Mutating a minibinder against SigW

The target was the ECF RNA polymerase sigma factor SigW from Eubacteriales.

Target sequence: MENSATLVQELQNGNEKAFEALFELYKVKAVRTAYLLTGSRILADDIAQEAFVQCFLKIHTLKDPCQFKTWFFKCLTRIAWKMANKEKAATPVENIFEMADTNECGEIEKDFLKKEFSADIMKIINTLDEKQKTTILLYYYNEFSISEIAAVMGCFEGTVKSRLHTARKNLKKELDQKEAYLKEGLNNAVIYKF

Starting binder sequence: SSAEEEKAKLAALREKYSAEMEEVRKEIEEVSKDDSEEAKERKAALEKQLSELLMARSVAKIKAGGMSPEQVKAFQKLFEKIN

Backbone model:
């Protein structure tokens, strides 16, 4: 990710083409991570766009350009948590779409039903608490190190390890003890959406 | 000042767009309960409307942040590709 640091420095110096390059570098992972966090394509677009708006407006506050990835995903996950909590308080969207997905579901929801294993993974991940879910997604989907996750989530590395351990136990119980399929299942869950 | 008035107008627009987005999301939920072709067409139109409102809200935010018209146009082109 050394090229991100150079692009960040150029963006901080007012080069708008650098923003375009950063956007292209991160847009797919941003949208897909937001989708995996919330289970909603509509919220994922909102979350990702908001994260890039904040990036555009606040990049001057980033003191170390090498920290852009963790800085950006910290913003993304906080927006995702805020929007997911607002959605739960107003309407449990996941329950509504799950009940109606066979009749009205978009292309991605039909693909999840055709890929029964991918749908099972997302269902299980959505039973985790927000911090466990975020930790699992950052680790297995985004491939962040323990130290990077600690930076994103604002906690100690020991806390990250504990959350991974607990989340793995919950997932292992549901996935027939086949942790190795988790990364593939998460990737498949977004392929049919995008 | 004139700059403060523009910022206040942009903040009011952001609030308006956010409220409209909330209403559109609710209508999408209701329409999604119906599997007719008319409901599917209505849902697609609502999703497009939601995307347009999201863009408008984002534009209001970056204008309030002091972005030039050229930066606003570049931003709009990039985000049209998210869907």
């Amino acid at each position: 990710m050394e090229n991100s640091a150079t692009l960040v420095q150029e963006l901080q110096n007012g080069n708008e083409k650098a923003f375009e390059a950063l956007f292209e570098l991160y847009k797919v992972k941003a949208v897909r991570t937001a989708y995996l966090l919330t289970g909603s394509r509509i919220l994922a677009d909102d979350i990702a766009q908001e994260a890039f708006v904040q990036c555009f407006l606040k990049i001057h506050t980033l003191k170390d350009p090498c920290q852009f990835k963790t800085w950006f995903f910290k913003c993304l996950t906080r927006i995702a948590w805020k929007m997911a909590n607002k959605e739960k308080a107003a309407t449990p969207v996941e329950n509504i779409f799950e009940m109606a997905d066979t009749n009205e579901c978009g292309e991605i929801e039909k693909d999840f039903l055709k890929k029964e294993f991918s749908a099972d993974i997302m269902k299980i991940i959505n039973t985790l608490d927000e911090k466990q879910k975020t930790t699992i997604l950052l680790y297995y989907y985004n491939e962040f190190s323990i130290s990077e996750i600690a930076a994103v989530m604002g906690c100690f590395e020991g806390t990250v390890k504990s959350r991974l351990h607990t989340a793995r136990k919950n997932l292992k119980k549901e996935l027939d003890q086949k942790e190795a399929y988790l990364k593939e299942g998460l990737n498949n869950a977004v392929i049919y959406k995008f | 000042s004139s700059a403060e008035e523009e910022k206040a107008k942009l903040a009011a627009l952001r609030e308006k767009y956010s409220a409209e987005m909330e209403e559109v999301r609710k209508e999408i939920e209701e329409v999604s309960k119906d599997d007719s072709e008319e409901a599917k067409e209505r849902k697609a139109a609502l999703e497009k409307q939601l995307s347009e409102l999201l863009m408008a809200r984002s534009v209001a935010k970056i204008k309030a942040g002091g972005m030039s018209p050229e930066q606003v146009k570049a931003f709009q082109k990039l985000f049209e590709k998210i869907n």

Every structure and binding effect described here was computed rather than measured.

The first mutant carried Arg14→Tyr in helix 1 of the binder, where the arginine had no lasting contact with the target. Predicted binding was improved. Tyr14 formed a hydrogen bond with target Glu50, while binder Lys61 gained contact with target Leu57 and binder Glu29 lost contact with target Thr91. The rigid ring probably presented a hydrogen bond donor more steadily than the flexible arginine had. This mutant became the incumbent, the design to beat.

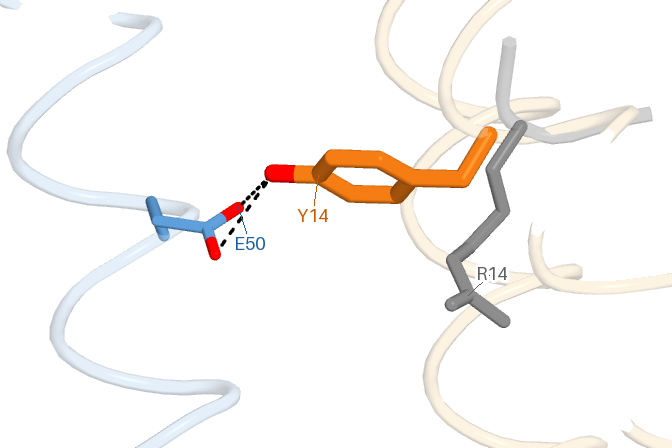
Arg14→Tyr beside target Glu50, with the old side chain in gray, the new one in orange and the target in blue. The close-ups each come from a single predicted structure, whose polar contacts are dashed; the description keeps to bonds found in a majority of the models.

The second mutant combined Glu22→Asn and Ile28→Leu in helix 1 with Lys81→Asp in helix 3. Glu22 had lain near the like charge of target Glu87, Ile28 had rested on target Ile42, and Lys81 had touched target Phe23 and formed a salt bridge with target Glu24. Predicted affinity was much lower, and the incumbent stayed. No reliable complex emerged. An aspartate facing Glu24 may have turned attraction into repulsion, but the mutations could not be judged separately.

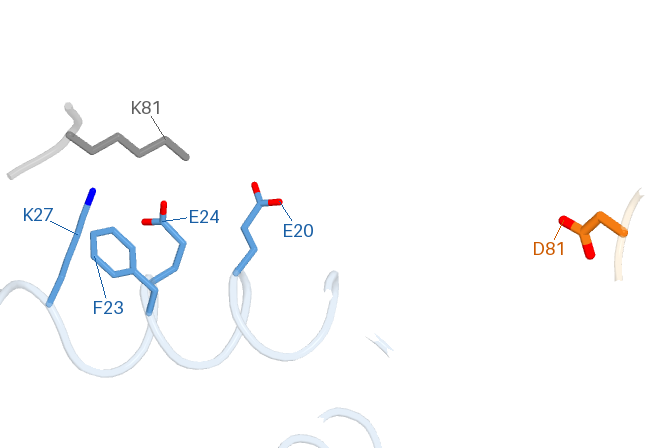
Lys81→Asp laid onto the incumbent's pose, with target Glu20, Phe23, Glu24 and Lys27.

Ala74→Phe enlarged a helix 3 residue that had made no consistent contact with the target. Predicted binding was essentially unchanged, so the mutation was not kept. The ring reached target Glu16, Phe19 and Glu20, and the contacts did not explain why this brought no gain.

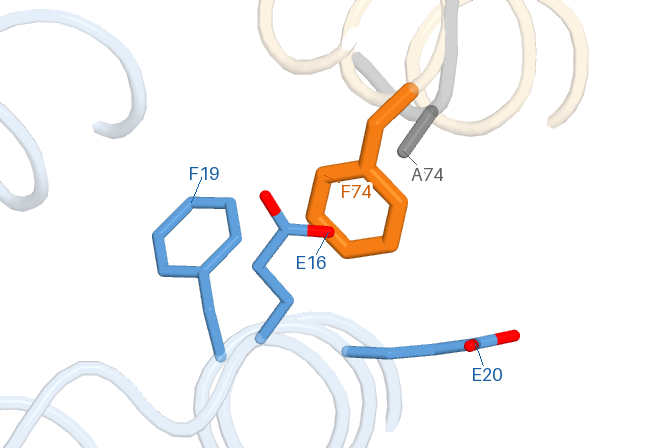
Ala74→Phe with target Glu16, Phe19 and Glu20.

The next mutant joined Met67→Phe, in the loop before helix 3, to Leu78→Tyr and Ile82→Gln within that helix. Met67 had lain against target Phe56 and Leu57, Leu78 against target Phe19, Glu20 and Phe23, and Ile82 against target Phe23, Asp45 and Gln49. The combination reduced predicted binding and was dropped. Phe67 kept the same partners, but Tyr78 lost Phe19 and Gln82 touched only target Lys27. Binder Leu50 also left target Ile42, binder Gln71 lost its hydrogen bond to target Glu16, and the binder's Lys81 salt bridge broke. More polar side chains may have suited the target's aromatic patch less well.

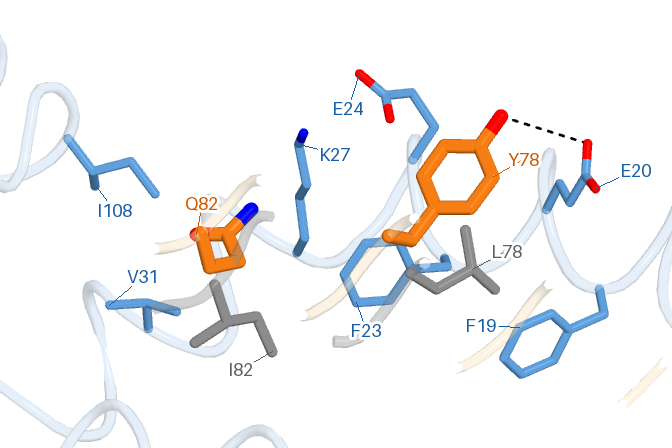
Ile82→Gln and Leu78→Tyr among target residues including Phe19, Glu20, Phe23 and Lys27.

Glu22→Lys, Phe75→Leu and Lys81→Asp were then made together. Phe75, in helix 3, had contacted target Phe19 and Phe56, while Glu22 had sat near target Glu87 and Lys81 had paired with target Glu24. Predicted binding was greatly reduced relative to the incumbent, and the binder could not be placed with confidence. Lys81→Asp, shared with the second mutant, was a plausible cause, although both mutants also changed position 22 and this one removed an aromatic ring.

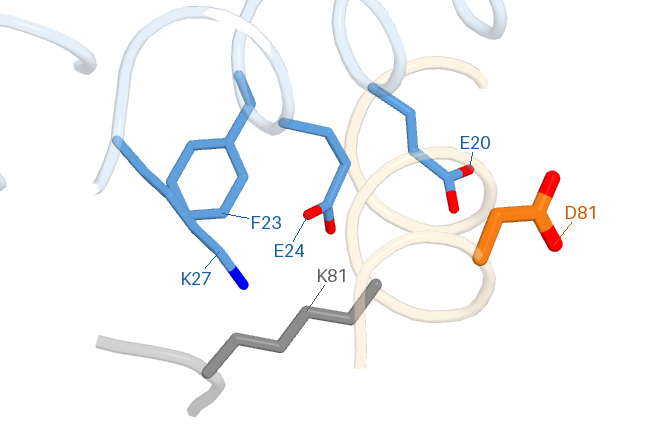
Lys81→Asp superimposed on the incumbent's pose, near target Glu20, Phe23, Glu24 and Lys27.

Arg57→Val replaced a helix 2 residue that had formed salt bridges with target Asp46 and Glu50. Predicted affinity fell far below the incumbent's, and the binding mode became uncertain. A short, uncharged valine presumably could not serve these carboxylates, which lay one helical turn apart.

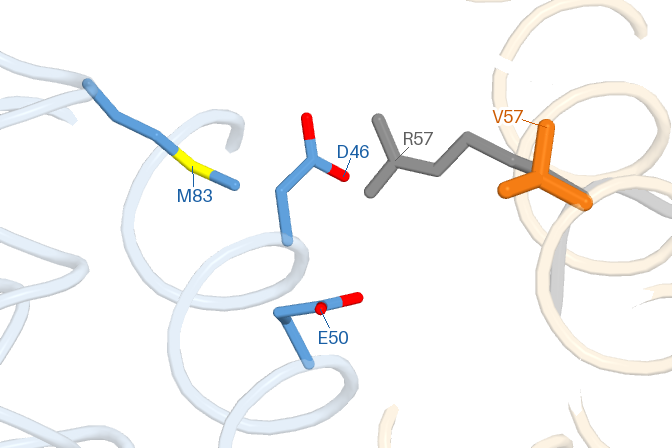
Arg57→Val with target Asp46, Glu50 and Met83.

At the neighboring binder position, Ser58→Leu changed a residue that had hydrogen-bonded to target Gln49. This mutant had lower predicted affinity and was set aside. It gave no dependable structure, but leucine lacks the hydroxyl and may also have been too bulky for the site.

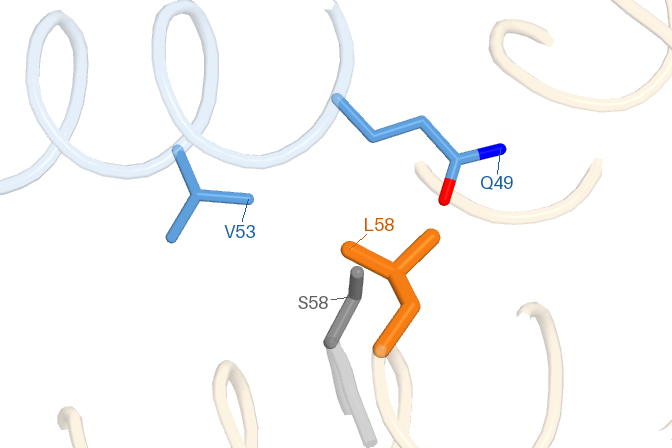
Ser58→Leu with target Gln49 and Val53.

Arg57→Ser put a small polar residue in place of the arginine that had bridged target Asp46 and Glu50. Predicted binding was sharply reduced, with no trustworthy model of the complex. Polarity alone apparently could not replace the arginine's reach and charge.

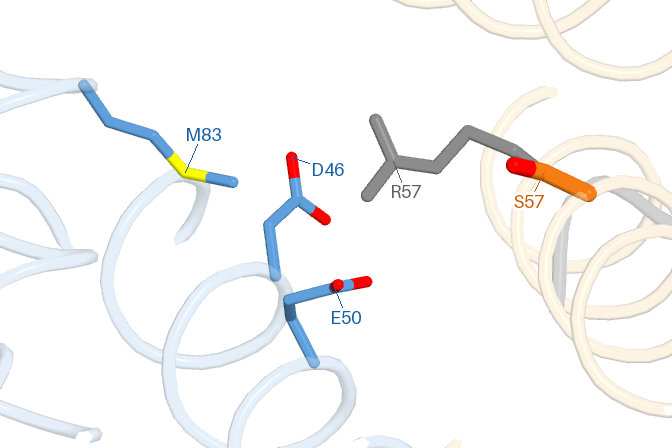
Arg57→Ser with target Asp46, Glu50 and Met83.

Tyr14→Lys exchanged the hydrogen bond partner of target Glu50 for a positive side chain. Predicted affinity was lower, so tyrosine stayed. The new contacts could not be established. Since lysine and arginine had both fared worse than tyrosine here, shape seemed to matter more than a complementary charge.

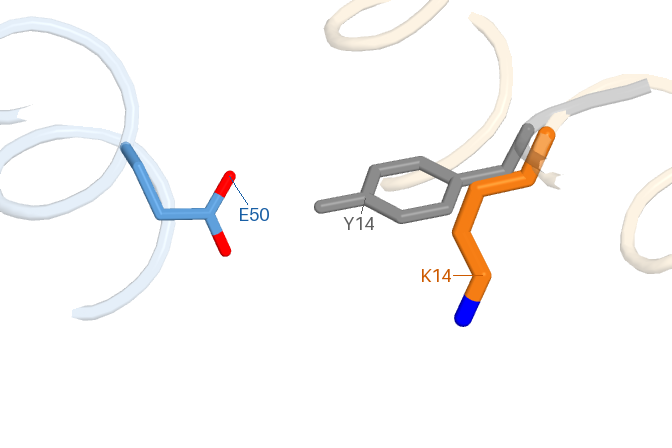
Tyr14→Lys with target Glu50.

Another mutant combined Arg57→Gln and Ile62→Thr in helix 2 with Asn83→Ser at the binder's C terminus. Arg57 had paired with target Asp46 and Glu50, Ile62 had touched target Val53, and Asn83 had hydrogen-bonded to target Gln49. The result was a large reduction in predicted binding, without a well-defined complex. Given the earlier Arg57 mutants, losing the arginine could have sufficed, though the other mutations may have contributed.

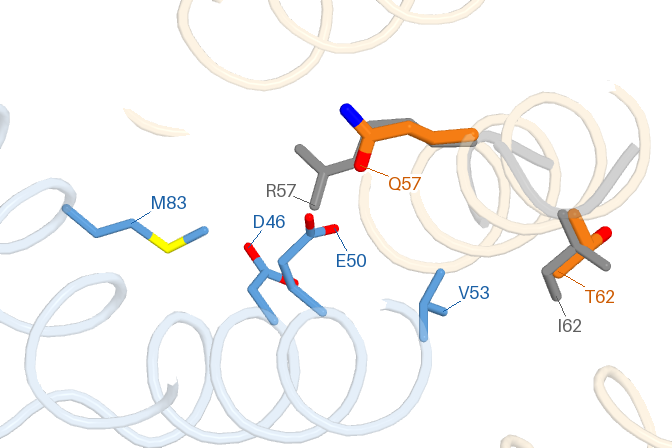
Arg57→Gln and Ile62→Thr with target Asp46, Glu50, Val53 and Met83.

Phe79→Gln altered a helix 3 residue that had nestled among target Phe23, Gln49, Phe52 and Val53. Predicted affinity was far lower than the incumbent's, and no convincing arrangement of the two chains was found. A polar amide was probably a poor substitute for a ring in this largely hydrophobic site.

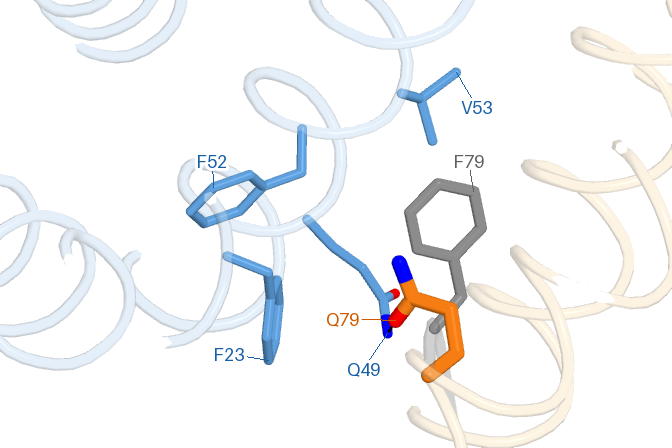
Phe79→Gln with target Phe23, Gln49, Phe52 and Val53.

Arg57→His introduced an imidazole where arginine had engaged target Asp46 and Glu50. The mutation strongly reduced predicted binding and left the binder's placement unresolved. Histidine is shorter and mostly uncharged at neutral pH, so it was unlikely to preserve the salt bridges.

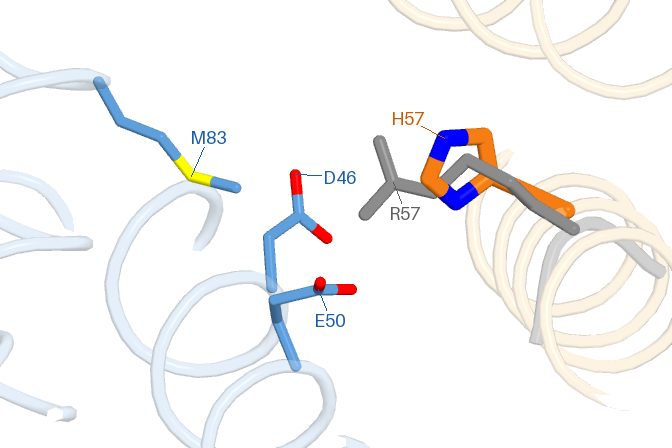
Arg57→His with target Asp46, Glu50 and Met83.

Arg57→Phe substituted a large nonpolar ring for the same partner of target Asp46 and Glu50. Predicted affinity was much lower, again with no reliable complex, and the incumbent kept its arginine. Every replacement tried here had been costly regardless of size or polarity, which suggested a need for a long, positively charged side chain.

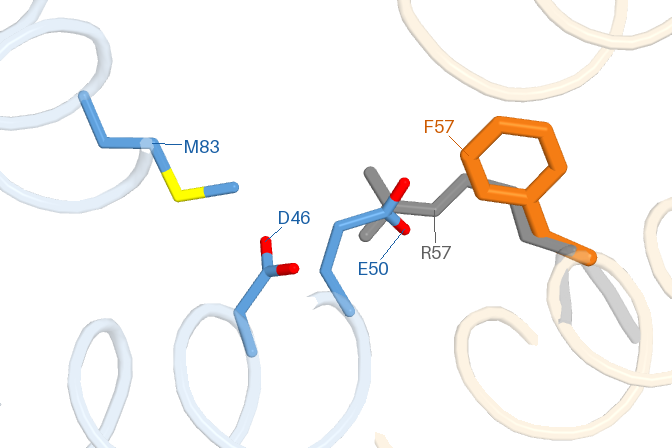
Arg57→Phe laid onto the incumbent's pose, with target Asp46, Glu50 and Met83.

Tyr14→Arg was next combined with Gln71→Lys and Phe75→Ile in helix 3. Tyr14 had hydrogen-bonded to target Glu50, Gln71 had done so to target Glu16, and Phe75 had contacted target Phe19 and Phe56. Predicted binding was about the same, and the incumbent was retained. Arg14 found no steady partner and Ile75 kept only Phe56, but Lys71 formed a salt bridge with Glu16. Binder Arg57 lost its bridge to Glu50, and binder Lys61 shifted from target Leu57 to Glu50. Gains may have offset losses, so no single mutation could be called neutral.

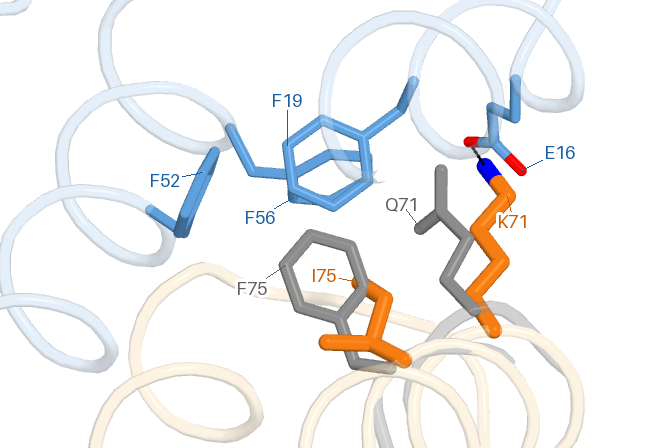
Gln71→Lys and Phe75→Ile with target Glu16, Phe19, Phe52 and Phe56.

Ile62→Leu swapped one isomer for another in helix 2, where isoleucine had touched only target Val53. Predicted binding was greatly improved, making this mutant the incumbent. Leu62 kept Val53 and also reached target Phe56 and Leu57, although binder Lys81 lost its bridge to target Glu24 and binder Ile82 left target Asp45. Leucine branches farther from the backbone, which probably let it cover this hydrophobic patch more fully, and it also tends to favor helices.

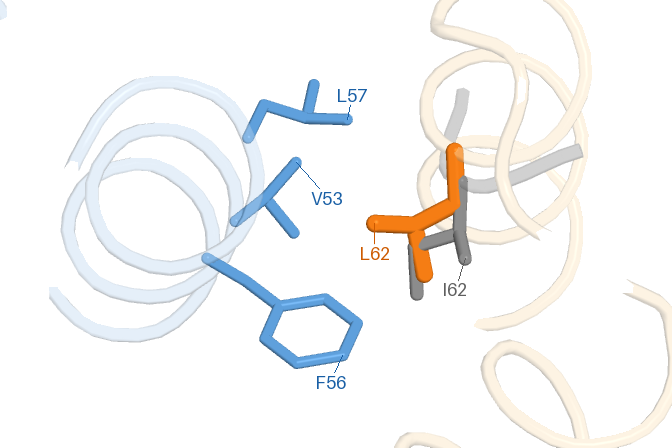
Ile62→Leu with target Val53, Phe56 and Leu57.

On that background, Met21→Lys in helix 1 was combined with Ala74→Phe and Ile82→Tyr in helix 3. Met21 had only grazed target Asp46, Ala74 had lacked a steady partner, and Ile82 had lain against target Phe23 and Val31. Predicted affinity was higher, and all three mutations were kept. Lys21 formed a salt bridge with Asp46, Phe74 contacted target Glu16, Phe19 and Phe56, and Tyr82 rested on Phe23 while hydrogen-bonding to target Glu24. Binder Arg25 gave up its bridge to Asp46, and binder Leu54 traded packing against target Gln49 for a backbone hydrogen bond to it. Because Ala74→Phe alone had made no clear difference earlier, the new polar contacts may have mattered more, but their contributions were not isolated.

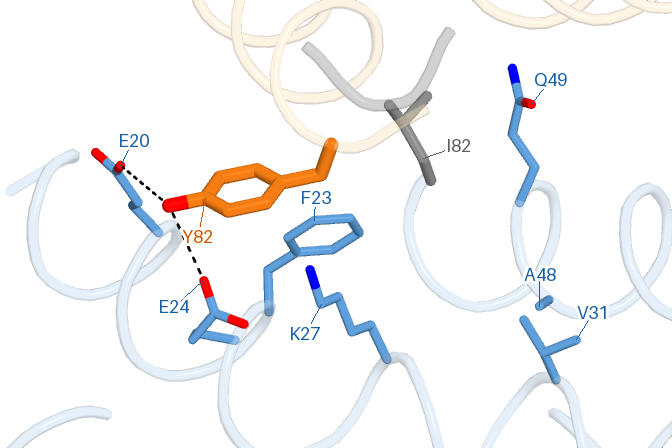
Ile82→Tyr among target residues including Phe23, Glu24, Lys27 and Val31.

This mutant was the best overall. It carried Arg14→Tyr, Met21→Lys, Ile62→Leu, Ala74→Phe and Ile82→Tyr, its interface was modelled with confidence, and its predicted affinity was far higher than that of the starting binder.

Final binder sequence: SSAEEEKAKLAALYEKYSAEKEEVRKEIEEVSKDDSEEAKERKAALEKQLSELLMARSVAKLKAGGMSPEQVKFFQKLFEKYN

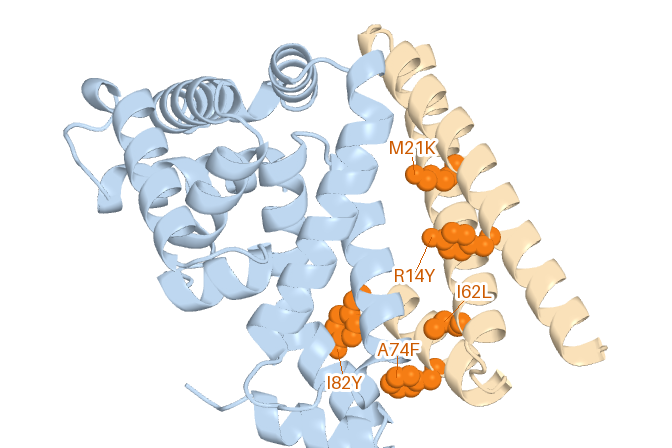
The whole final complex, with the target in pale blue, the binder in pale orange and side chains that differ from the start as orange spheres.

The predictions favored a binder that matched two adjoining surfaces of SigW. The acidic surface around target Asp46 and Glu50 called above all for arginine at binder position 57, supported by tyrosine at 14 and, in the best design, lysine at 21. Nearby, serine at binder position 58 suited target Gln49. The hydrophobic surface of target Phe19, Phe23, Phe52, Val53, Phe56 and Leu57 favored leucine at binder position 62 and phenylalanine at 79. Binder Met67, Phe74, Phe75, Leu78 and Tyr82 completed that cover, with less evidence for their individual value. The predictions argued against replacing binder Arg57, placing leucine at 58, putting a positive residue at 14 or making 79 polar. Less certainly, because these came only in combinations, they also disfavored aspartate at 81 and tyrosine at 78 together with glutamine at 82.